# Fitting an antibody to the UPF0145 protein C8N24_6173

We begin with an antibody Fv that sits against the end of a helix, and the neighbouring loop and strands, on the bacterial UPF0145 protein C8N24_6173.

The target: MTHDVELPITTALELPGYVVRENLGVTFGLVVRSMGFNRNFVAGWKSLRQGEVTEFTDLLEDARRHAVDRLVANAKLLGATGIVAMRFDSSEMGNQLTEVVAYGTAVVVERADA

The starting design: VH: QVQLVQSGAEVKKPGSSVKVSCKASGYSITDDIISWVRQAPGQGLEWMGRIIVKDDITNYAQKFQGRVTITADKSTSTAYMELSSLRSEDTAVYYCARDGAKDRPRYYLDYWGQGTTVTVSS VL: QSVLTQPPSASGTPGQRVTISCSGSSSNIGGSKVNWYQQLPGTAPKLLIYDNNKRPRGVPDRFSGSKSGTSASLAISGLQSEDEADYYCAALDRSLLAIVFGGGIKLTVL

This is the structural model for those sequences.
């Protein structure tokens, strides 16, 4: 048996196969990124011929992964064993900065074994 | 049966750093949460920070942010606390303590080390 | 100044029941479980009560804990001379993401 227990995350209000024992409240993970141009983004115009700006897509995917990682870390610090109702939000902060937030309800769950 | 054994007393000069060790006896700390708590002479308990050893996740009390580093070595079952830029008010007994739950943090400190006295004087 | 508030001292005589209080806020005691630590002179703290009212192995049943709202209490019945110690309440504060302690209460057995 491994010592590593993955922390289940869902956008649903419950985790199938689990019973919520404790509601630890809302927590979040927050990443701020610069979305300003640099020479590498301008040089990536080839991606536009497919209707996608690959450099921006990659940057935003990284931001979301980091936000989820921070959400998970903060949930674990609260003692959570799961996260329900997970959502993303993003906003422009000015000065070409973009905030990406992952948030959810940190919970203590147990497997619903019979 | 669980025992946390800390390194010996230290005398340090202002501006230097101290690194206190906390070795778990009889088990691996991989699944543990280890907190560090200090107590100045005649004063109460003050939580400094913790490490979730498995995930290498740390968090520190705001007062110590930027001066404290908590680490763990899974292979030796030893946790460490390093405090930098020492001042005379950092003179205290420093304790390591284990979170009492193996399945998740529960934030009760069920086993405490014996304490390490750190004296900061010129 | 401690985040949780305890009176600085209390006293009792052998055989009496003594109650030790601890006051906090919704971000700590109100939303988290309360733990208590006993510290005998010259020793490390020892876990006395966890999860509001549970006793670890080896703690006599004359020690009991309770929580109501943002306050917690430790009761010691049948007070004995060896109960003379400092007592700390503690809880996770969810706003600080930190364990917060009371200032400690010195219990004197007369």
């Amino acid at each position: 048996m491994t010592h590593d227990v993955e922390l289940p995350i869902t956008t649903a209000l419950e985790l199938p196969g689990y019973v919520v024992r404790e509601n630890l409240g809302v927590t979040f993970g927050l990443v701020v990124r610069s979305m300003g141009f640099n020479r590498n983004f301008v040089a990536g115009w080839k991606s536009l011929r497919q209707g996608e700006v690959t450099e921006f897509t990659d940057l935003l995917e990284d931001a979301r992964r980091h936000a989820v990682d921070r959400l998970v870390a903060n949930a674990k610090l609260l003692g959570a064993t799961g996260i329900v109702a997970m959502r993303f939000d993003s906003s422009e902060m000015g000065n070409q900065l973009t905030e990406v937030v992952a948030y959810g309800t940190a919970v203590v769950v147990e497997r619903a074994d019979a | 049966q669980v025992q946390l054994v800390q390194s010996g007393a230290e005398v340090k000069k202002p501006g230097s750093s101290v690194k206190v060790s906390c070795k778990a006896s009889g088990y691996s700390i991989t699944d543990d949460i280890i907190s560090w708590v200090r107590q100045a002479p005649g004063q109460g308990l003050e939580w400094m920070g913790r490490i979730i050893v498995k995930d290498d996740i740390t968090n520190y009390a705001q007062k110590f942010q930027g001066r404290v580093t908590i680490t763990a070595d899974k292979s030796t079952s030893t946790a460490y606390m390093e405090l930098s830029s020492l001042r005379s008010e950092d003179t205290a007994v420093y304790y390591c303590a284990r979170d009492g739950a193996k399945d998740r943090p529960r934030y009760y400190l069920d086993y405490w080390g014996q304490g390490t006295t750190v004296t900061v004087s010129s | 100044q401690s985040v949780l508030t305890q009176p600085p001292s209390a006293s009792g005589t052998p055989g009496q029941r003594v109650t030790i209080s601890c006051s906090g806020s919704s971000s700590n005691i109100g939303g988290s479980k309360v733990n208590w630590y006993q510290q005998l002179p010259g020793t490390a703290p020892k876990l006395l009560i966890y999860d509001n009212n549970k006793r670890p192995r080896g703690v006599p049943d004359r020690f009991s804990g309770s929580k109501s709202g943002t306050s917690a209490s430790l009761a010691i019945s049948g007070l004995q001379s060896e109960d003379e110690a400092d007592y700390y309440c503690a809880a996770l504060d969810r706003s600080l993401l930190a364990i917060v302690f009371g200032g400690g209460i010195k219990l004197t057995v007369l």

Numbering runs sequentially along each chain and follows no antibody scheme. Binder residues are labelled heavy or light, and all others belong to the target. Every structure and outcome here is computed by a model rather than measured.

In CDR-H2, heavy Ile52, Ile57 and Asn59 gather around the helix residue Leu77, while heavy Asp55 forms a salt bridge with Lys76. From CDR-H3, heavy Arg104 pairs with Glu22 and, alongside heavy Pro105, covers Gly79. Light Leu97 rests on Leu78, and light Arg94 hydrogen-bonds to the Leu24 backbone. Each step edits the best design so far, which we call the incumbent.

## 1. Heavy positions 59 and 104

Heavy p.Asn59Val + p.Arg104Ala scores below the starting design, and the model cannot place it reliably. The asparagine lay against Leu77, while the arginine reached Glu22, Gly79 and Val108. Alanine has neither that reach nor that charge, a plausible cost, though both edits may contribute.

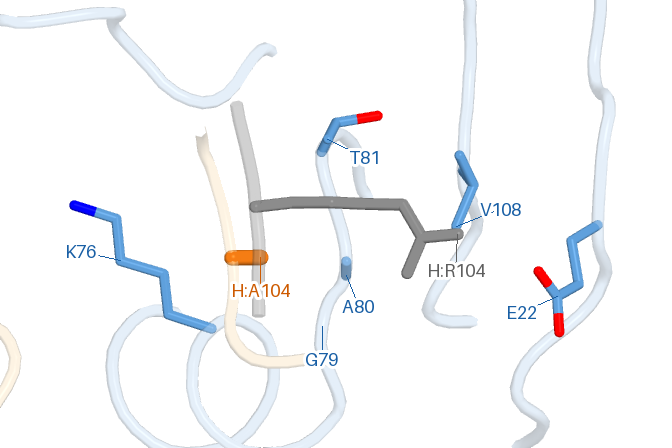
Heavy p.Arg104Ala is laid onto the earlier pose near Glu22, Gly79 and Val108, with the old side chain gray, the new one orange and target residues blue. These views use one predicted model apiece and draw its polar contacts as dashes; the text goes by what most predictions agree on, which may be fewer bonds.

## 2. Light position 97

Light p.Leu97Ile scores about level with the incumbent, which stays. Where leucine touched Leu78, its isomer touches Leu77 too, and light Arg94 gains a hydrogen bond to the Asn23 backbone. These extra contacts bring no evident benefit.

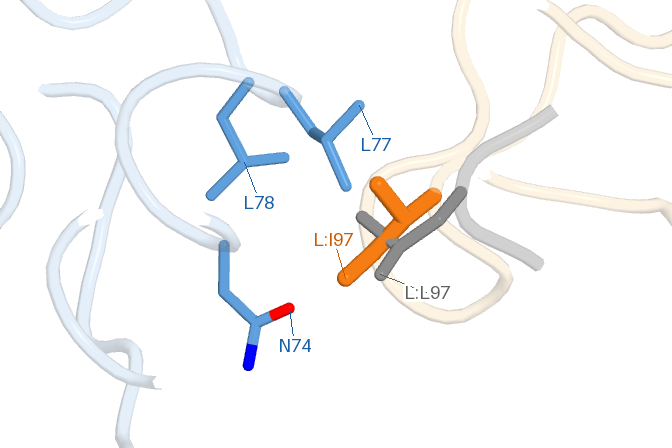
Light p.Leu97Ile is shown beside Asn74, Leu77 and Leu78.

## 3. Heavy position 50

With heavy p.Arg50His, the design is predicted to bind more tightly and becomes the incumbent. Both side chains only graze Leu77. Elsewhere, heavy Arg104 gains a hydrogen bond to the Gly79 backbone, while light Arg94 loses its bond to Leu24 and light Leu97 leaves Leu78. This trade does not clearly explain the gain.

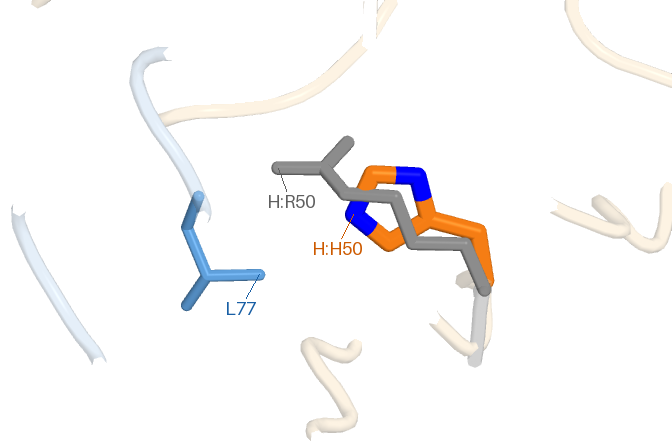
Heavy p.Arg50His is shown next to Leu77.

## 4. Heavy positions 52 and 57

Heavy p.Ile52Met + p.Ile57Asp scores far below the incumbent and yields no dependable pose. Both isoleucines lay against Lys76 and Leu77, with heavy Ile57 also reaching Ala73. Burying a charged aspartate on this largely nonpolar patch is probably costly, although methionine may share the blame.

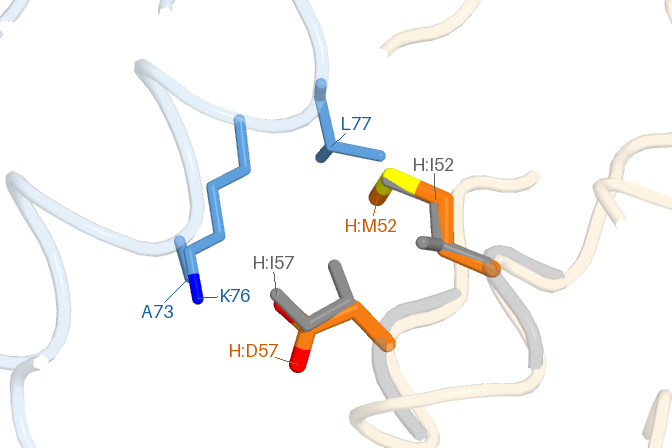
Heavy p.Ile52Met + p.Ile57Asp is overlaid on the earlier pose beside Ala73, Lys76 and Leu77.

## 5. Heavy positions 50, 52 and 58

By the model, heavy p.His50Trp + p.Ile52Phe + p.Thr58Met is less likely to bind. Tryptophan presses on Leu77, but phenylalanine loses the isoleucine's hold on Lys76 and Leu77, and methionine stays as peripheral as threonine. Light-chain contacts with Leu24 and Leu78 return, yet heavy Asp55 loses its salt bridge and heavy Ile57 leaves Ala73. The larger rings may be crowding CDR-H2 away from the helix.

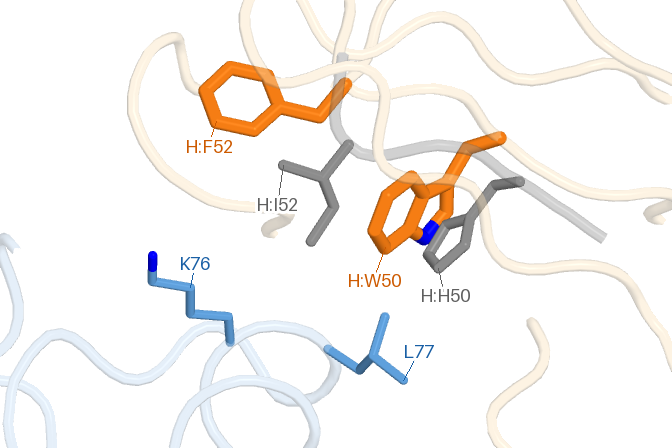
Heavy p.His50Trp + p.Ile52Phe appears with Lys76 and Leu77.

## 6. Heavy positions 55, 104 and 105

Heavy p.Asp55Lys + p.Arg104Lys + p.Pro105Asp is predicted to bind far more weakly. Its placement is uncertain, so we reason from the old contacts. One lysine would face the like charge of Lys76, another replaces the arginine bonded to Gly79, and aspartate puts charge where proline covered Leu77 and Gly79. Any of these could hurt.

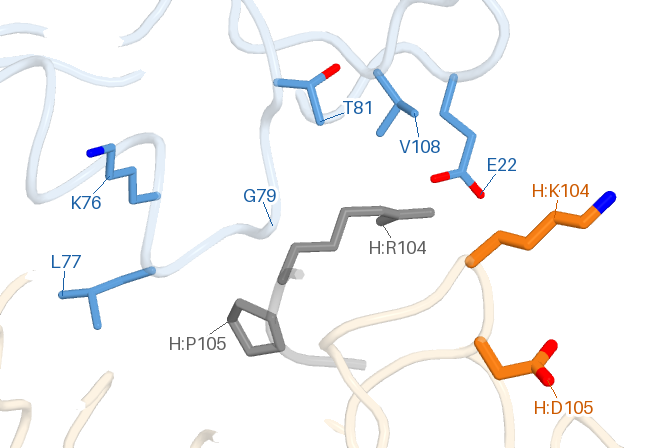
Heavy p.Arg104Lys + p.Pro105Asp is laid onto the earlier pose near Glu22, Leu77, Gly79 and Val108.

## 7. Heavy position 104

On its own, heavy p.Arg104Ile scores far below the incumbent, with no trustworthy pose. Arginine lay across Gly79 and Val108 and donated a hydrogen bond to the Gly79 backbone. Isoleucine's shorter, nonpolar side chain cannot make that bond, suggesting that this site needs length and a polar tip.

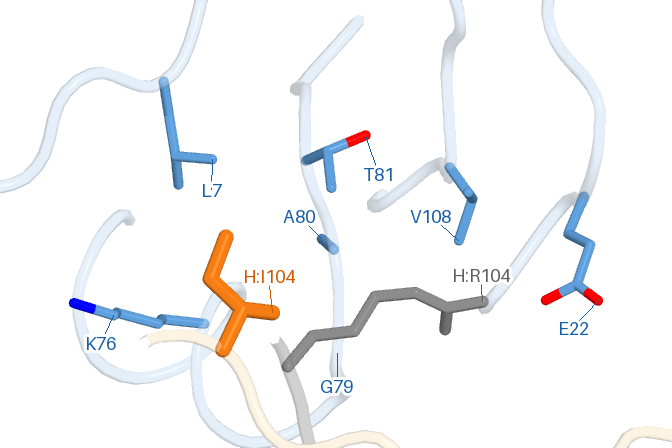
Heavy p.Arg104Ile is shown with Glu22, Gly79, Thr81 and Val108.

## 8. Heavy position 107 and light position 94

Heavy p.Tyr107Glu + light p.Arg94Trp leaves the design far less likely to bind, by the model, and its pose unresolved. Tyrosine hydrogen-bonded to the Leu77 backbone, whereas the arginine only brushed Leu24. A charged glutamate would probably sit poorly against the carbonyls at a helix end, but the bulky tryptophan may also matter.

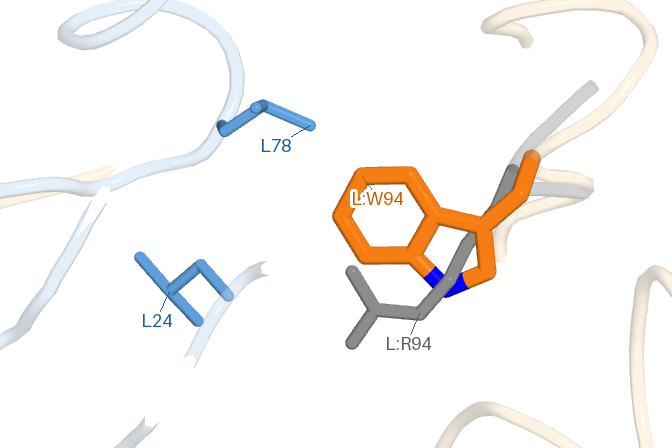
Light p.Arg94Trp is overlaid on the earlier pose near Leu24 and Leu78.

## 9. Heavy position 107

Heavy p.Tyr107His scores above the incumbent and is carried forward. Histidine keeps the bond to the Leu77 backbone and also settles against Leu78, perhaps because its smaller ring fits more closely.

The neighbours shift too. Heavy Asn59 and light Arg94 gain bonds to the backbones of Ala73 and Leu24, respectively. Heavy Pro105 moves from Gly79 to Lys76, and heavy Ile52 and Ile57 release Leu77.

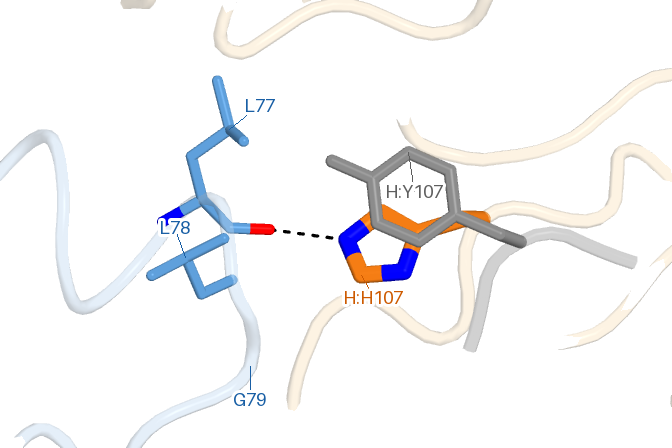
Heavy p.Tyr107His appears beside Leu77, Leu78 and Gly79.

## 10. Heavy positions 50 and 107

Heavy p.His50Arg + p.His107Phe is predicted to bind more weakly. Phenylalanine still touches Leu78 but cannot hydrogen-bond to Leu77, whose backbone now bonds to the arginine. The nearby isoleucines regain Leu77, while heavy Asn59 loses Ala73 and light Leu97 loses Asn74. A polar ring at heavy 107 may matter, though the paired edit cannot prove it.

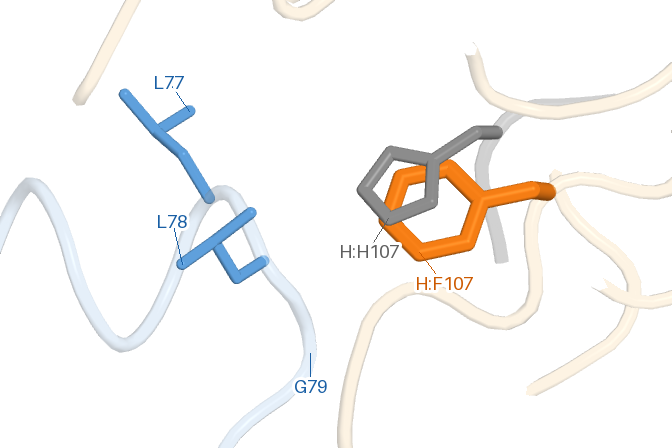
Heavy p.His107Phe is shown with Leu77, Leu78 and Gly79.

## 11. Heavy positions 33, 103 and 108

The combination heavy p.Ile33Thr + p.Asp103Arg + p.Tyr108Ala scores below the incumbent. None of these positions consistently touches the target before or after, so contacts do not explain the result. Altered loop shape is one possibility.

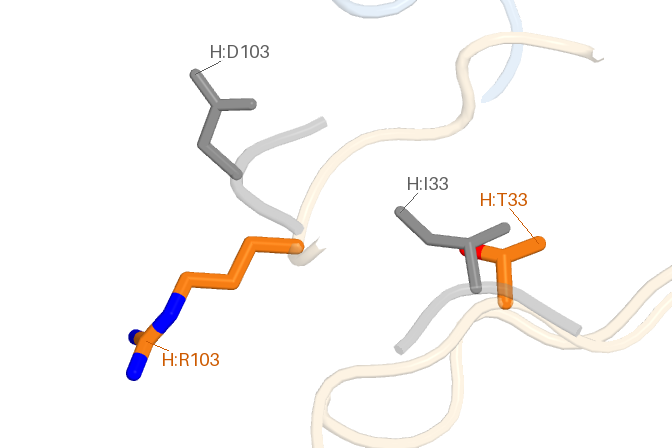
Heavy p.Ile33Thr + p.Asp103Arg is shown with no target residue near enough to draw.

## 12. Heavy positions 50, 55 and 107

The model finds heavy p.His50Ile + p.Asp55Glu + p.His107Ile far less likely to bind and offers no reliable pose. The histidines covered Leu77 and Leu78, and isoleucine cannot reproduce the ring's hydrogen bonding at heavy 107. Glutamate keeps the charge facing Lys76 but lengthens its reach. We cannot separate these effects.

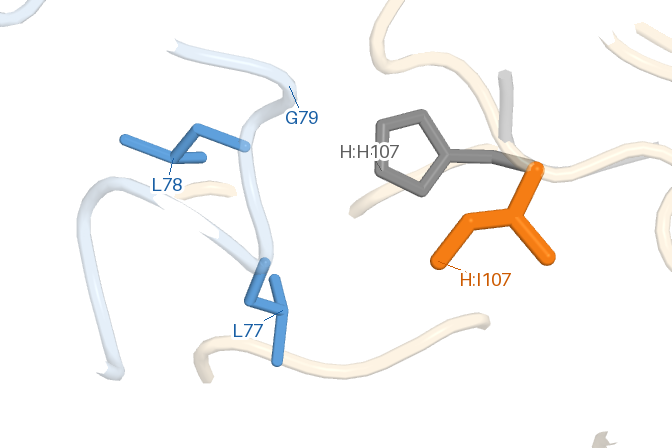
Heavy p.His107Ile is laid onto the earlier pose beside Leu77, Leu78 and Gly79.

## 13. Light position 97

Light p.Leu97Ile is predicted to bind far more weakly than the incumbent, and its placement is unclear. By now the leucine lies against Asn74, Leu77 and Leu78, where branching closer to the backbone may be awkward. The same edit was neutral in step 2, so its surroundings appear to matter.

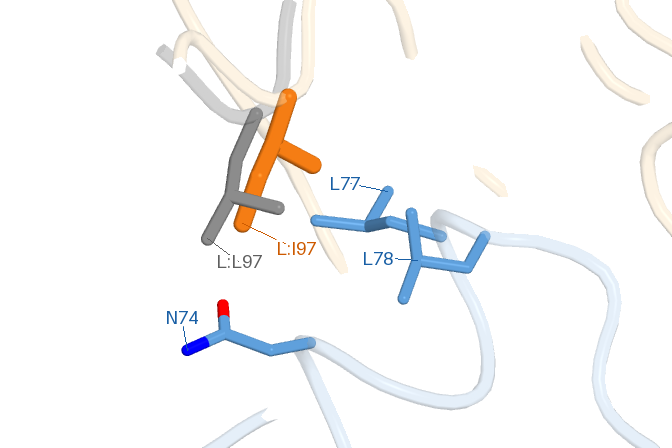
Light p.Leu97Ile appears near Asn74, Leu77 and Leu78.

## 14. Heavy positions 33 and 50 and light position 97

Heavy p.Ile33Thr + heavy p.His50Arg + light p.Leu97Ile scores above the incumbent, and all three edits are kept. Light Ile97 retains the leucine's contacts, and heavy Thr33 makes no lasting contact. Heavy Arg50 touches Leu77 as histidine did and also bonds to its backbone, while heavy His107 moves its bond to Leu78. Heavy Ile52 and Ile57 regain Leu77, as heavy Asn59 releases Ala73 and heavy Pro105 leaves Lys76.

Each edit has appeared in a lower-scoring variant. Together they may succeed because heavy Arg50 and His107 can engage adjacent backbone groups.

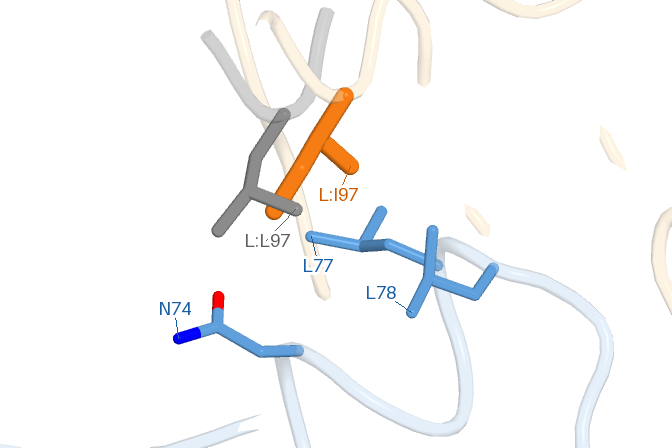
Light p.Leu97Ile is drawn with Asn74, Leu77 and Leu78.

## 15. Heavy positions 57 and 101

With heavy p.Ile57Leu + p.Ala101Gly, the design is predicted to bind more tightly and replaces the incumbent. Leucine covers Ala73, Lys76 and Leu77, as isoleucine did, and heavy 101 has no stable contact in either form. The gain is unexplained by contacts, though a closer fit or a freer CDR-H3 could contribute.

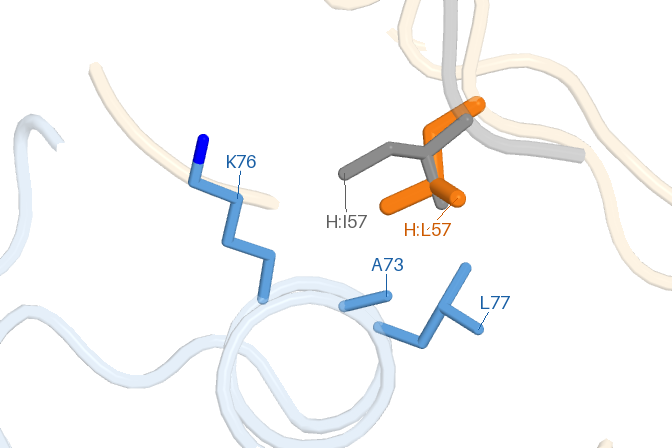
Heavy p.Ile57Leu is shown against Ala73, Lys76 and Leu77.

## 16. Heavy position 58

Heavy p.Thr58Val scores about the same as the incumbent and is not kept. Both residues merely skim Leu77, so exchanging a hydroxyl for a methyl group probably changes little at the interface.

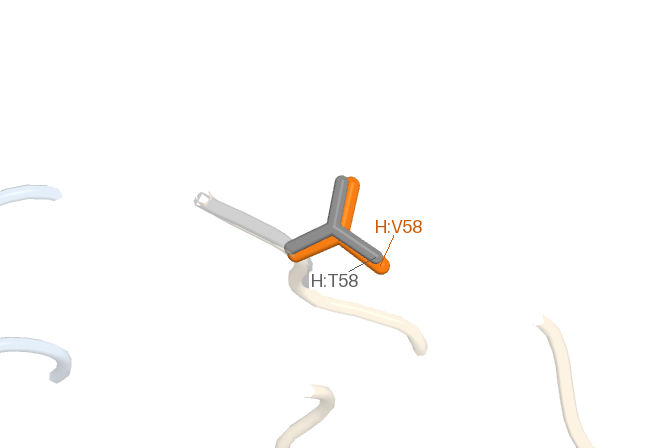
Heavy p.Thr58Val appears with no target residue close enough to draw.

## The resulting design and what the target wants

The best of the series comes from step 15: VH: QVQLVQSGAEVKKPGSSVKVSCKASGYSITDDTISWVRQAPGQGLEWMGRIIVKDDLTNYAQKFQGRVTITADKSTSTAYMELSSLRSEDTAVYYCARDGGKDRPRHYLDYWGQGTTVTVSS VL: QSVLTQPPSASGTPGQRVTISCSGSSSNIGGSKVNWYQQLPGTAPKLLIYDNNKRPRGVPDRFSGSKSGTSASLAISGLQSEDEADYYCAALDRSLIAIVFGGGIKLTVL

It differs from the start by heavy p.Ile33Thr + p.Ile57Leu + p.Ala101Gly + p.Tyr107His and light p.Leu97Ile. It scores far above the starting design, and the model has moderate confidence in its interface.

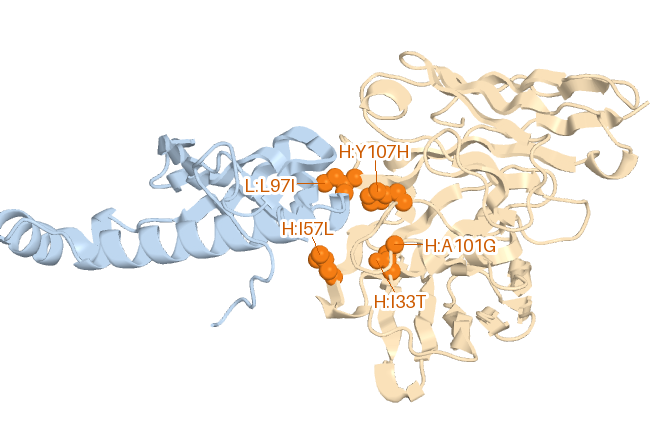
The whole final complex shows the target in pale blue, the binder in pale orange and side chains that differ from the start as orange spheres.

The predictions favor a medium-sized aliphatic cover for the helix: isoleucine at heavy 52, leucine or isoleucine at heavy 57, and either at light 97, depending on its neighbours. At the helix end they favor hydrogen-bond donors, with heavy Arg50, His107 and Arg104 engaging the backbones of Leu77, Leu78 and Gly79. Single edits support heavy His107 and Arg104 most directly, while the choice at heavy 50 appears to depend on context. Around this core, heavy Asp55 pairs with Lys76 despite the nearby like charge of Glu6, heavy Arg104 pairs with Glu22, and light Arg94 bonds to the backbone of Asn23 and Leu24.

The clearest thing to avoid, by the model, is a short nonpolar residue at heavy 104. Combined edits also caution against acids at heavy 57, 105 and 107, positive charge at heavy 55, large rings together at heavy 50 and 52, and a side chain that cannot donate a hydrogen bond at heavy 107.